# A three-helix minibinder on LolA: a walk through the substitutions

## The starting design

The target was LolA from Cryomorphaceae, a periplasmic carrier that ferries lipoproteins towards the outer membrane.

Target sequence: MKYIQTILIAALIVITGSLHAQDAKAKAILDKVSNKTRQYSTITSDFTFTLEDKAADVKQTQEGTLKMKGKKYYIKLGDNNIYSDGETRWTYNEDMNEVYIDVADGGGDALNPSEIYTIWETGFKQYYEKEMTENGITYDVIKLIPTKPADKTFHTIRVYVNRANDELGKIEILGKQGDNYTYNVKSFKTDATYGNETFVFNNSAHPGVEEIDNR

The binder was a 69-residue minibinder with three helices.

Starting design: SGVGLALAFVFFVQEAFFSSPDLSDEDLDAVLERVRRLFGFFGIDDPDEKERILDMVRRHFRKRRERRQ

Predicted complex (target, then binder):
């Protein structure tokens, strides 16, 4: 009786330790990405977004550019330009020559590296899925499963980490309705010098712009 | 919240569905449905903010449709 209980307790401790080590591996990889990204003063990234929606028979890819400096950001995607200086957000559409002006929540609404890389740190179980090579790049693939799946519109996130440099290469978000989103990094640069003009909308450059001020 | 990231995805969804030369009320409904899913993605819970974003999408749709007429 005593020896069986001792063996069962020891086996449970060993199993728990092994699961913690595997979880620690996935977490360590994602933490390296987040910590490395937080060290940069500026980020410049060219990327693609792909939407594949089987129900609508849609597959579309668009190219974009992201520039970040602290709380400040600029995103270009097609005809759409989003600016934030950390206090104000401008959403400018080139085709319509319209700008929406909103209060950025004093940094709480800002796009920054920690917000991108912290989405998965809570509310997910993290699995090291596999190593894979694509176009000569070796990735560590980490699968994220929501701990409260009923509350989500997606069922899985995959994060692809470039092993050579601990940088984000790709994120796949697999929607419950078969709507799949892929963020794919085409280039990632740091150390660019950006003046504040990069992160604000300049009305003078856009004659006739229609302002929708929601402030 | 991640409203800035959500807006990038909203624009992506609009470009995916509003690029057709024959815009229909069904195209608008498809975008609005997908934008509502993005609110869940990014934890956007403020009803006024949701409605502002949806109104922006409706405005963009109307302007695109008027140009094709």
């Amino acid at each position: 009786m005593k020896y069986i209980q001792t063996i069962l307790i020891a086996a449970l401790i060993v199993i728990t330790g092994s699961l913690h080590a595997q979880d620690a591996k996935a977490k360590a990889i994602l933490d390296k990405v987040s910590n490395k990204t937080r060290q940069y003063s500026t980020i410049t990234s060219d990327f693609t977004f792909t939407l594949e929606d089987k129900a609508a028979d849609v597959k579309q890819t668009q190219e974009g550019t992201l520039k970040m400096k602290g709380k400040k950001y600029y995103i270009k995607l097609g005809d759409n330009n989003i600016y934030s200086d950390g206090e104000t957000r401008w959403t400018y559409n080139e085709d319509m020559n319209e700008v929406y002006i909103d209060v950025a929540d004093g940094g709480g609404d800002a796009l920054n590296p920690s917000e991108i890389y912290t989405i998965w740190e809570t509310g997910f179980k993290q699995y090291y899925e596999k190593e894979m090579t694509e176009n000569g790049i070796t990735y560590d693939v980490i699968k994220l499963i929501p701990t409260k799946p009923a509350d989500k519109t997606f069922h899985t996130i995959r994060v692809y980490v470039n092993r050579a440099n601990d940088e984000l290469g790709k994120i796949e978000i697999l929607g419950k309705q078969g709507d799949n989103y892929t963020y794919n990094v085409k280039s990632f640069k740091t150390d660019a010098t950006y003046g504040n003009e990069t992160f604000v909308f300049n009305n003078s450059a856009h004659p006739g712009v229609e302002e929708i001020d929601n402030r | 919240s991640g409203v800035g990231l959500a807006l990038a995805f909203v624009f992506f969804v609009q470009e995916a569905f509003f690029s057709s030369p024959d815009l229909s009320d069904e195209d608008l409904d498809a975008v609005l449905e997908r934008v509502r899913r993005l609110f869940g993605f990014f934890g956007i819970d403020d009803p006024d903010e949701k409605e502002r974003i949806l109104d922006m999408v409706r405005r963009h749709f109307r302007k695109r449709r008027e140009r094709r007429q």

Helix 1 was the greasy one. Its Val3, Leu5, Leu7, Phe9, Phe11, Phe12 and Phe17 lay along target strands and loops, with Phe12 covering Phe49, Leu51 and Leu77. Helix 2 mixed charge and grease: Arg34 and Arg37 paired with the target's Asp53 and Asp179, while Phe41 sat against Phe154, Ile173 and Tyr181. Helix 3 was mostly basic, reaching the target's Asp95, Glu98, Asp102 and Glu210.

No one has measured binding here; every structure and every outcome below was computed by a structure prediction model. Each candidate was compared with the template, meaning the best design so far.

## Ser1 to Lys, Leu5 to Gln and Ala8 to Phe

This candidate changed three residues near the start of the binder. Leu5 packed against the target's Leu111 and Ile116; Ser1 and Ala8 made only light contact, Ala8 with a greasy patch around Phe49 and Leu77.

It was a poorer predicted binder than the template, which stayed as it was. Phe8 did gain contact with the target's Phe47, Ile75 and Leu77, but Gln5 lost Ile116. Putting a polar side chain in a greasy spot may have cost something, though the three substitutions can't be separated.

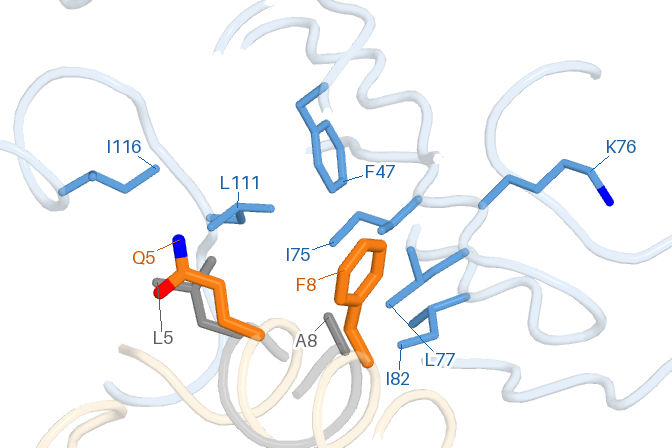
Ala8 to Phe and Leu5 to Gln, with the old side chains in gray, the new ones in orange and target residues including Phe47, Leu77, Leu111 and Ile116 in blue. These views use one predicted model apiece and draw its polar contacts as dashes; the text follows the consensus of the predictions, so the two can differ.

## Gly4 to Ala, Phe11 to Ala and Phe12 to Val

Next came three substitutions on helix 1. Phe11 packed on the target's Asn80, Ile82 and Thr91, Phe12 on six residues from Phe49 to Leu77, and Gly4 lay lightly beside Tyr73.

Again the result was a poorer predicted binder, and the template stood. Ala11 kept only Asn80, and Val12 kept Phe49, Gln62 and Leu77. Lost greasy surface probably explains it, without saying which position mattered most.

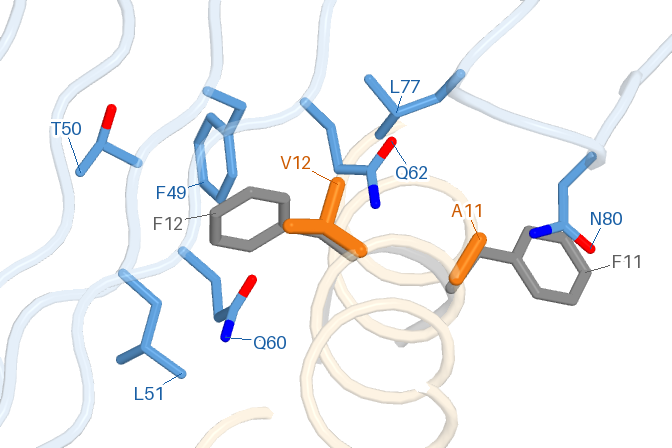
Phe12 to Val and Phe11 to Ala, beside target residues including Phe49, Leu51, Leu77 and Asn80.

## Phe11 to Lys, Phe41 to His and Arg67 to Lys

Here Phe11 was changed again, this time to a charged residue. Phe41 on helix 2 packed on the target's Phe154, Ile173 and Tyr181, and Arg67 on helix 3 held Asp95 through a salt bridge and a hydrogen bond to its backbone.

The candidate proved a poorer predicted binder and was set aside. His41 gained hydrogen bonds to Thr153 and Asp179 but lost Ile173, while Lys67 no longer paired with Asp95. New polar contacts perhaps didn't repay the lost packing and charge pairing.

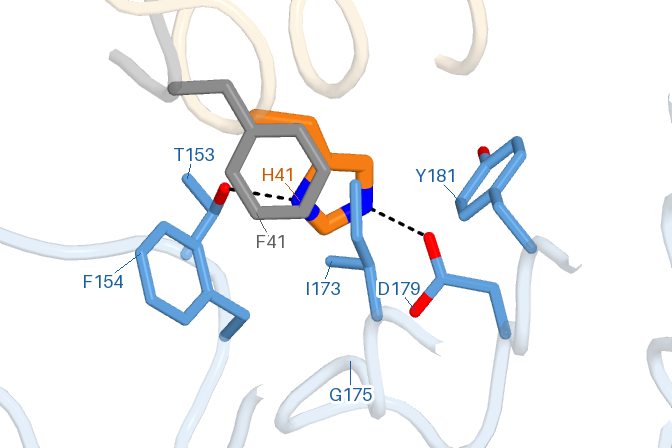
Phe41 to His, beside target residues including Thr153, Phe154, Ile173, Asp179 and Tyr181.

## Phe41 to Met, Arg52 to Asn and His60 to Gln

Position 41 came up once more, now with two helix 3 substitutions. Arg52 had a salt bridge with the target's Asp102 and packed on Asn214; His60 sat loosely near Met96 and Tyr100.

This was a better predicted binder, so all three substitutions were carried forward. Met41 kept all three of Phe41's partners, Asn52 kept Asn214 but gave up the salt bridge, and Gln60 settled against Met96. Methionine is greasy like phenylalanine, which fits the preserved packing, but the gain belongs to the trio, and the contacts alone don't account for it.

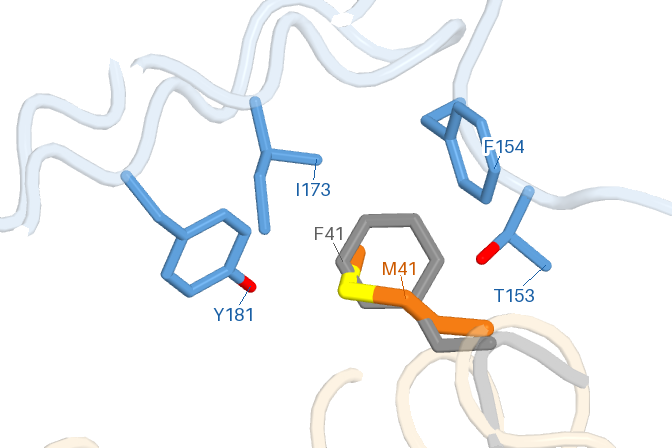
Phe41 to Met, beside the target's Thr153, Phe154, Ile173 and Tyr181.

## Asn52 to Leu

A single substitution followed, at a position just changed. Asn52 packed on the target's Asn214.

With leucine there, the candidate was a poorer predicted binder, and asparagine stayed. Leu52 still touched Asn214, so the contact list hardly explains the drop. A likely reason is polarity: a greasy side chain gains little beside polar neighbors such as Asn214 and Asp102.

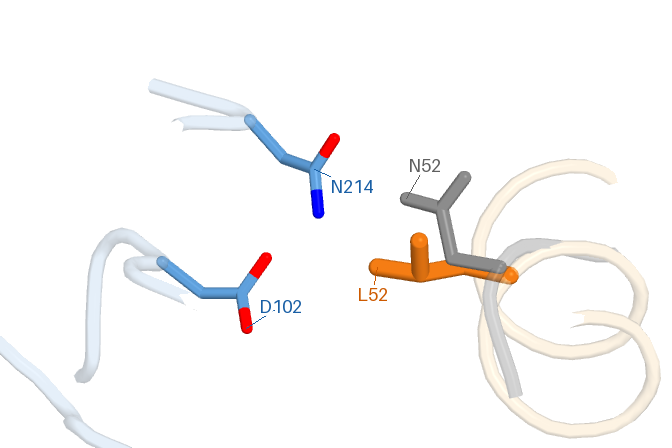
Asn52 to Leu, beside the target's Asp102 and Asn214.

## Phe11 to Lys, Met56 to Phe and Arg67 to His

Lysine returned at position 11, with new partners. In the template, Phe11 still packed on the target's Asn80, Ile82 and Thr91, Met56 on Tyr100, and Arg67 paired with Asp95.

The outcome was a much poorer predicted binder, and the template held. The whole pose shifted. Lys11 now paired with Asp95, Phe56 kept Tyr100, and His67 had no steady partner. One new salt bridge evidently didn't make up for the rest, perhaps because lysine can't replace phenylalanine's greasy surface.

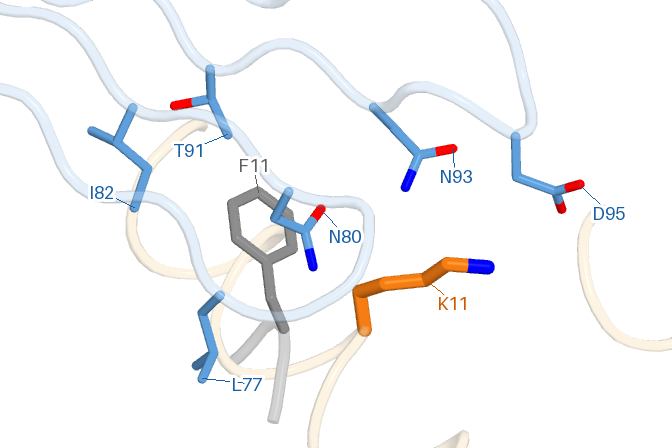
Phe11 to Lys, beside target residues including Asn80, Ile82, Thr91 and Asp95.

## Leu5 to Gly

Leu5 was now tested alone. It packed on the target's Leu111 and Ile116.

Glycine made a much poorer predicted binder, so Leu5 was kept. Gly5 only skimmed Leu111, Asn112 and Pro113. Losing the greasy side chain is the likely cause; glycine also tends to loosen a helix, which may have added to the harm.

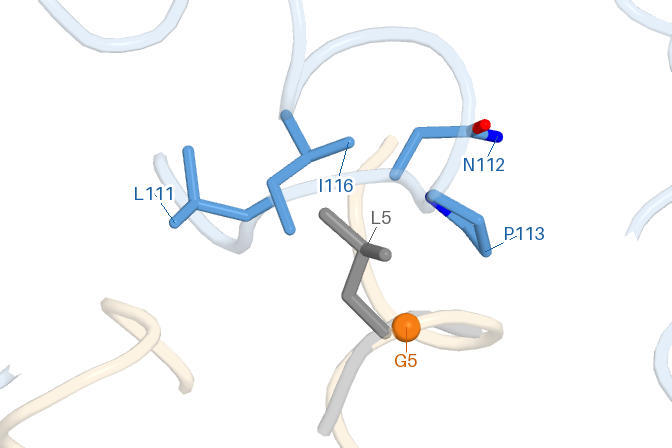
Leu5 to Gly, beside the target's Leu111, Asn112, Pro113 and Ile116.

## Gly4 to Phe

One residue back, Gly4 lay close to the target's Tyr73, Ile75 and Ile82 without firm contact. The substitution put a large aromatic ring there.

The candidate was a poorer predicted binder, and glycine stayed. Phe4 did pack on Tyr73, Ile75 and Pro113, yet Glu15 lost its contact with Gln62. The bulk may have been hard to fit at a close approach, so added contact was no gain by itself.

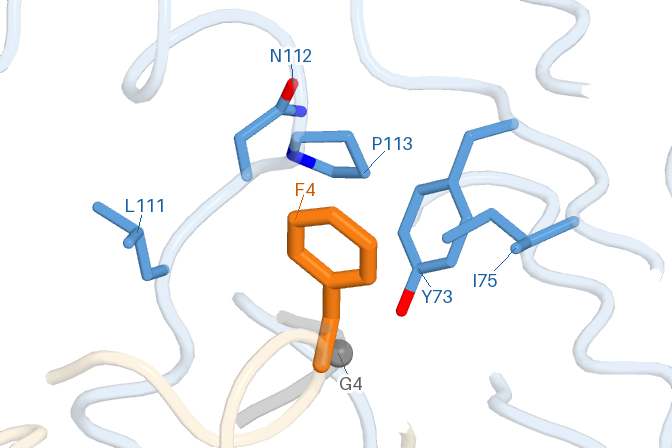
Gly4 to Phe, beside target residues including Tyr73, Ile75 and Pro113.

## Phe12 to Ile

Phe12 was then changed by itself. It packed on the target's Phe49, Thr50, Leu51, Gln60, Thr61 and Gln62.

Isoleucine gave a better predicted binder and entered the template. Ile12 kept all six partners and added Tyr181; nearby, Phe9 reached Ile173 and Val13 reached Leu51. A smaller greasy side chain probably suited this surface better, letting its neighbors settle in.

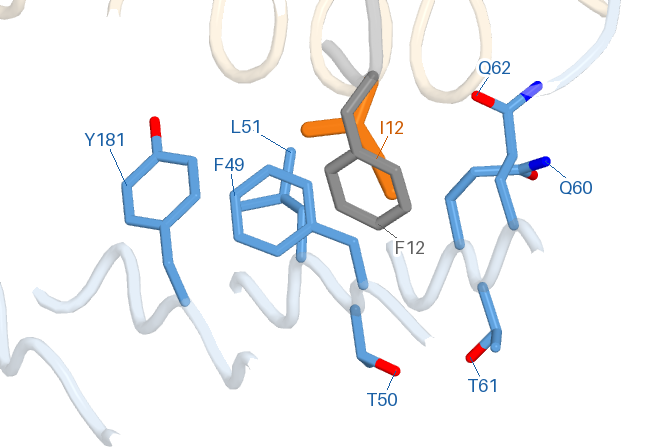
Phe12 to Ile, beside target residues including Phe49, Leu51, Gln60, Gln62 and Tyr181.

## Gly43 to Asp

Gly43, in a binder loop, had no steady contact with the target. Aspartate brought in a negative charge.

The candidate came out about equal to the template as a predicted binder, so glycine stayed. Asp43 formed a salt bridge with the target's Lys152, as opposite charges should, but one pair at this spot seems to have added little.

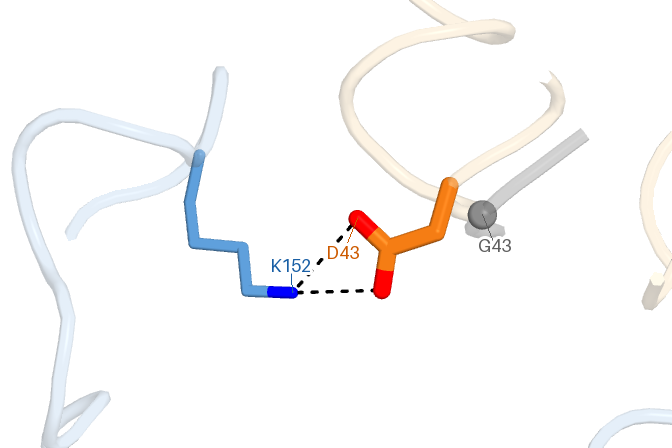
Gly43 to Asp, beside the target's Lys152.

## Ala8 to Leu

Ala8 lay lightly against the target's Phe49, Leu77 and Ile82. Leucine offered more greasy surface.

As a predicted binder this one was on a par with the template, which was left unchanged. Leu8 packed on Phe49, Ile75 and Leu77, but Val13 lost Leu51 and Arg37 lost Gln177. The gains and losses may simply have offset each other.

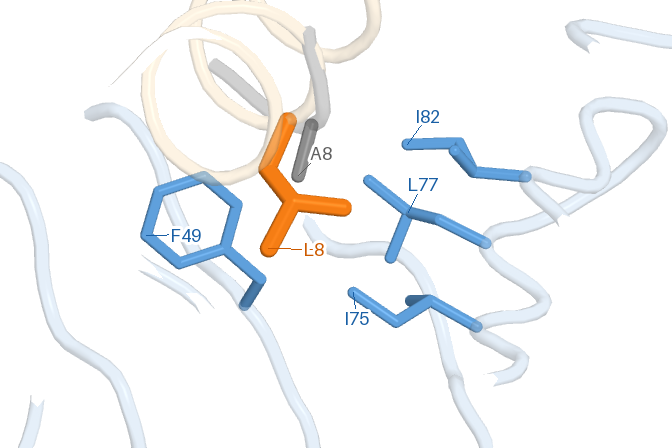
Ala8 to Leu, beside the target's Phe49, Ile75, Leu77 and Ile82.

## Phe9 to Leu, Ala16 to Leu and Glu49 to Lys

Phe9 packed on the target's Phe49, Ile173 and Tyr181, Ala16 on Gln60, and Glu49 on helix 3 held a salt bridge with Arg89.

Together, the substitutions gave a much poorer predicted binder and were dropped. Leu9 lost Ile173, Leu16 moved to Val58, and Lys49 turned to Gly106 and Asp109. Reversing the charge at position 49 gave up the pairing with Arg89, a plausible part of the loss, though not one this trio can isolate.

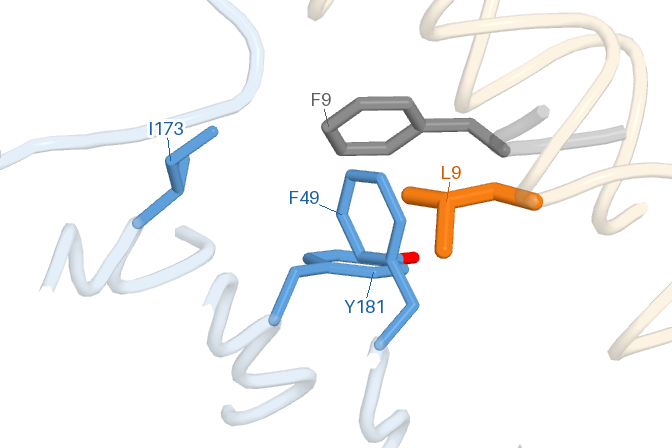
Phe9 to Leu, beside the target's Phe49, Ile173 and Tyr181.

## Leu7 to Val, Phe9 to Tyr and Met56 to Tyr

Phe9 was changed again, alongside Leu7, which lay lightly near the target's Ile82, Arg89 and Thr91, and Met56, which packed on Tyr100.

The candidate was a much poorer predicted binder, and the template stayed. The pose shifted, and Tyr9 lost all three of Phe9's partners, while Tyr56 kept Tyr100. Tyrosine's added polar group may have sat badly in a greasy pocket, but the shared blame can't be divided.

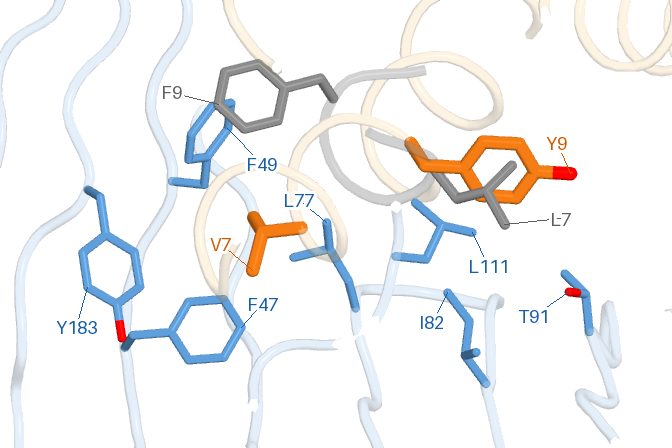
Phe9 to Tyr and Leu7 to Val, beside target residues including Phe49, Ile82, Thr91 and Tyr183.

## Phe11 to Ala, Ile12 to Val and Met56 to Arg

This candidate trimmed two greasy residues on helix 1 and put a charge at position 56. Phe11 packed on the target's Asn80, Ile82 and Thr91, Ile12 on seven residues, and Met56 on Tyr100.

It was a much poorer predicted binder. Ala11 kept only Asn80, and Val12 only Phe49 while picking up Leu77. Arg56 paired with Asp102 but sat near Arg89, a like charge. Lost packing and that repulsion probably both counted.

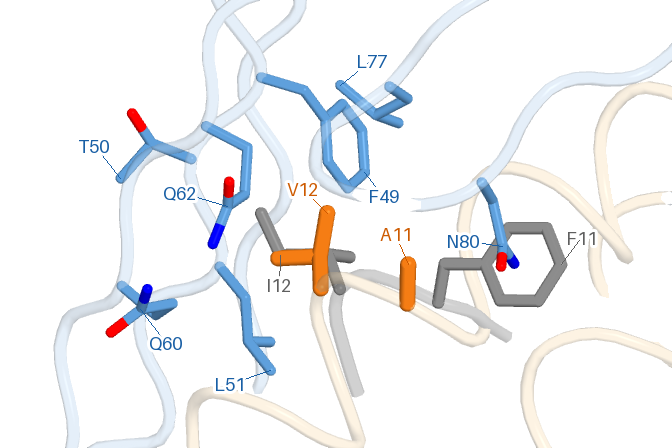
Ile12 to Val and Phe11 to Ala, beside target residues including Phe49, Leu51, Leu77 and Asn80.

## Ile12 to Thr

Position 12 was tried alone again, swapping Ile12's broad packing for a smaller, polar side chain.

Threonine left the candidate roughly level with the template as a predicted binder, and isoleucine stayed. Thr12 packed only on the target's Gln60 but formed hydrogen bonds with Gln62. Those may have offset the lost packing, since this strand offers polar partners as well as greasy ones.

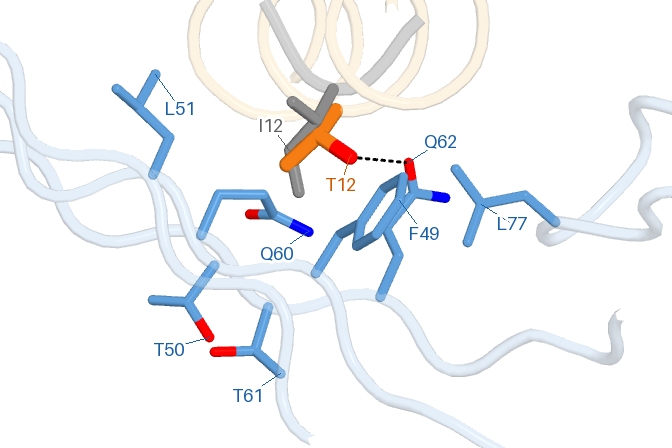
Ile12 to Thr, beside target residues including Phe49, Leu51, Gln60 and Gln62.

## Glu15 to Leu

Glu15 packed on the target's Gln60 and Gln62. Leucine replaced its charge with grease.

The candidate was a much poorer predicted binder, and Glu15 was kept. Leu15 packed on Phe49, Leu51 and Tyr181, but the pose shifted and Phe9 lost Phe49. Perhaps the new greasy residue competed for a surface that others already filled.

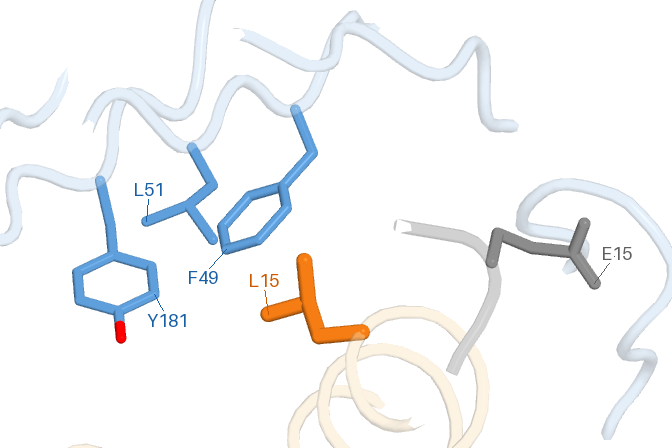
Glu15 to Leu, with the old binder laid onto the new pose, beside the target's Phe49, Leu51 and Tyr181.

## Arg37 to Leu, Met56 to Gly and Lys63 to Leu

Arg37 paired with the target's Asp179 and packed on Thr153 and Gln177. Met56 packed on Tyr100, and Lys63 paired with Glu98 and Glu210.

This was a much poorer predicted binder, and the template stood. The model could not place the complex reliably, so no new contacts can be read. Removing two positive charges that faced acidic residues is a likely contributor, alongside the loss of Met56's side chain.

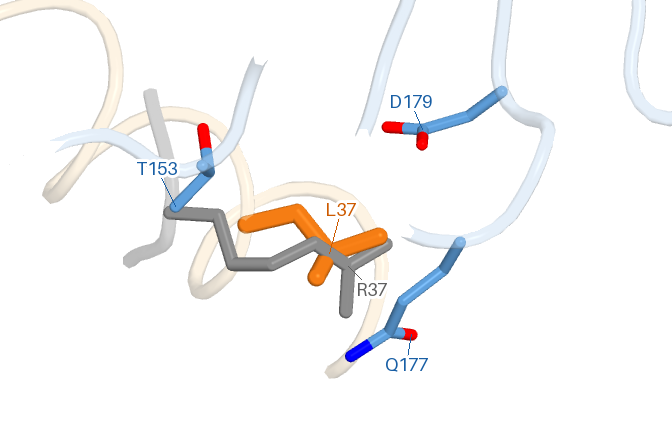
Arg37 to Leu, beside the target's Thr153, Gln177 and Asp179.

## The best design

The best design carried four substitutions: Phe12 to Ile, Phe41 to Met, Arg52 to Asn and His60 to Gln. It was a far better predicted binder than the starting design, with a confidently modelled interface.

Final design: SGVGLALAFVFIVQEAFFSSPDLSDEDLDAVLERVRRLFGMFGIDDPDEKENILDMVRRQFRKRRERRQ

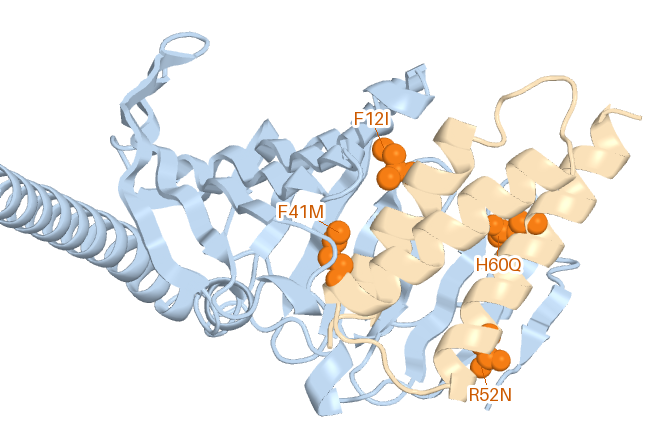
The whole final complex, with the target in pale blue, the binder in pale orange and the side chains that differ from the start as orange spheres.

## What this target wants from a binder

The predictions favor a greasy helix 1 that fits closely. Leu5 should stay greasy: glycine alone hurt badly. At position 12, isoleucine was favored over phenylalanine, and threonine did about as well. Phe9 and Phe11 look worth keeping, although their replacements were only tried in groups. Gly4 is best left small, since phenylalanine did harm, and Glu15 is best left polar. Extra grease at position 8 bought nothing on its own.

On helix 2, methionine at 41 suits the patch around the target's Phe154 and Ile173, and Arg37 faces Asp179. On helix 3, Lys63 and Arg67 answer the target's Glu98, Glu210 and Asp95, while Glu49 answers Arg89. Those charges are best kept, with the caution that each was changed only alongside others. Asn52 was preferred to leucine, and no group that replaced Met56 did well.

What to avoid is bulk where the fit is already close, polar swaps in greasy spots, and reversed charges. A new contact is not enough: several candidates gained one and were still poorer predicted binders.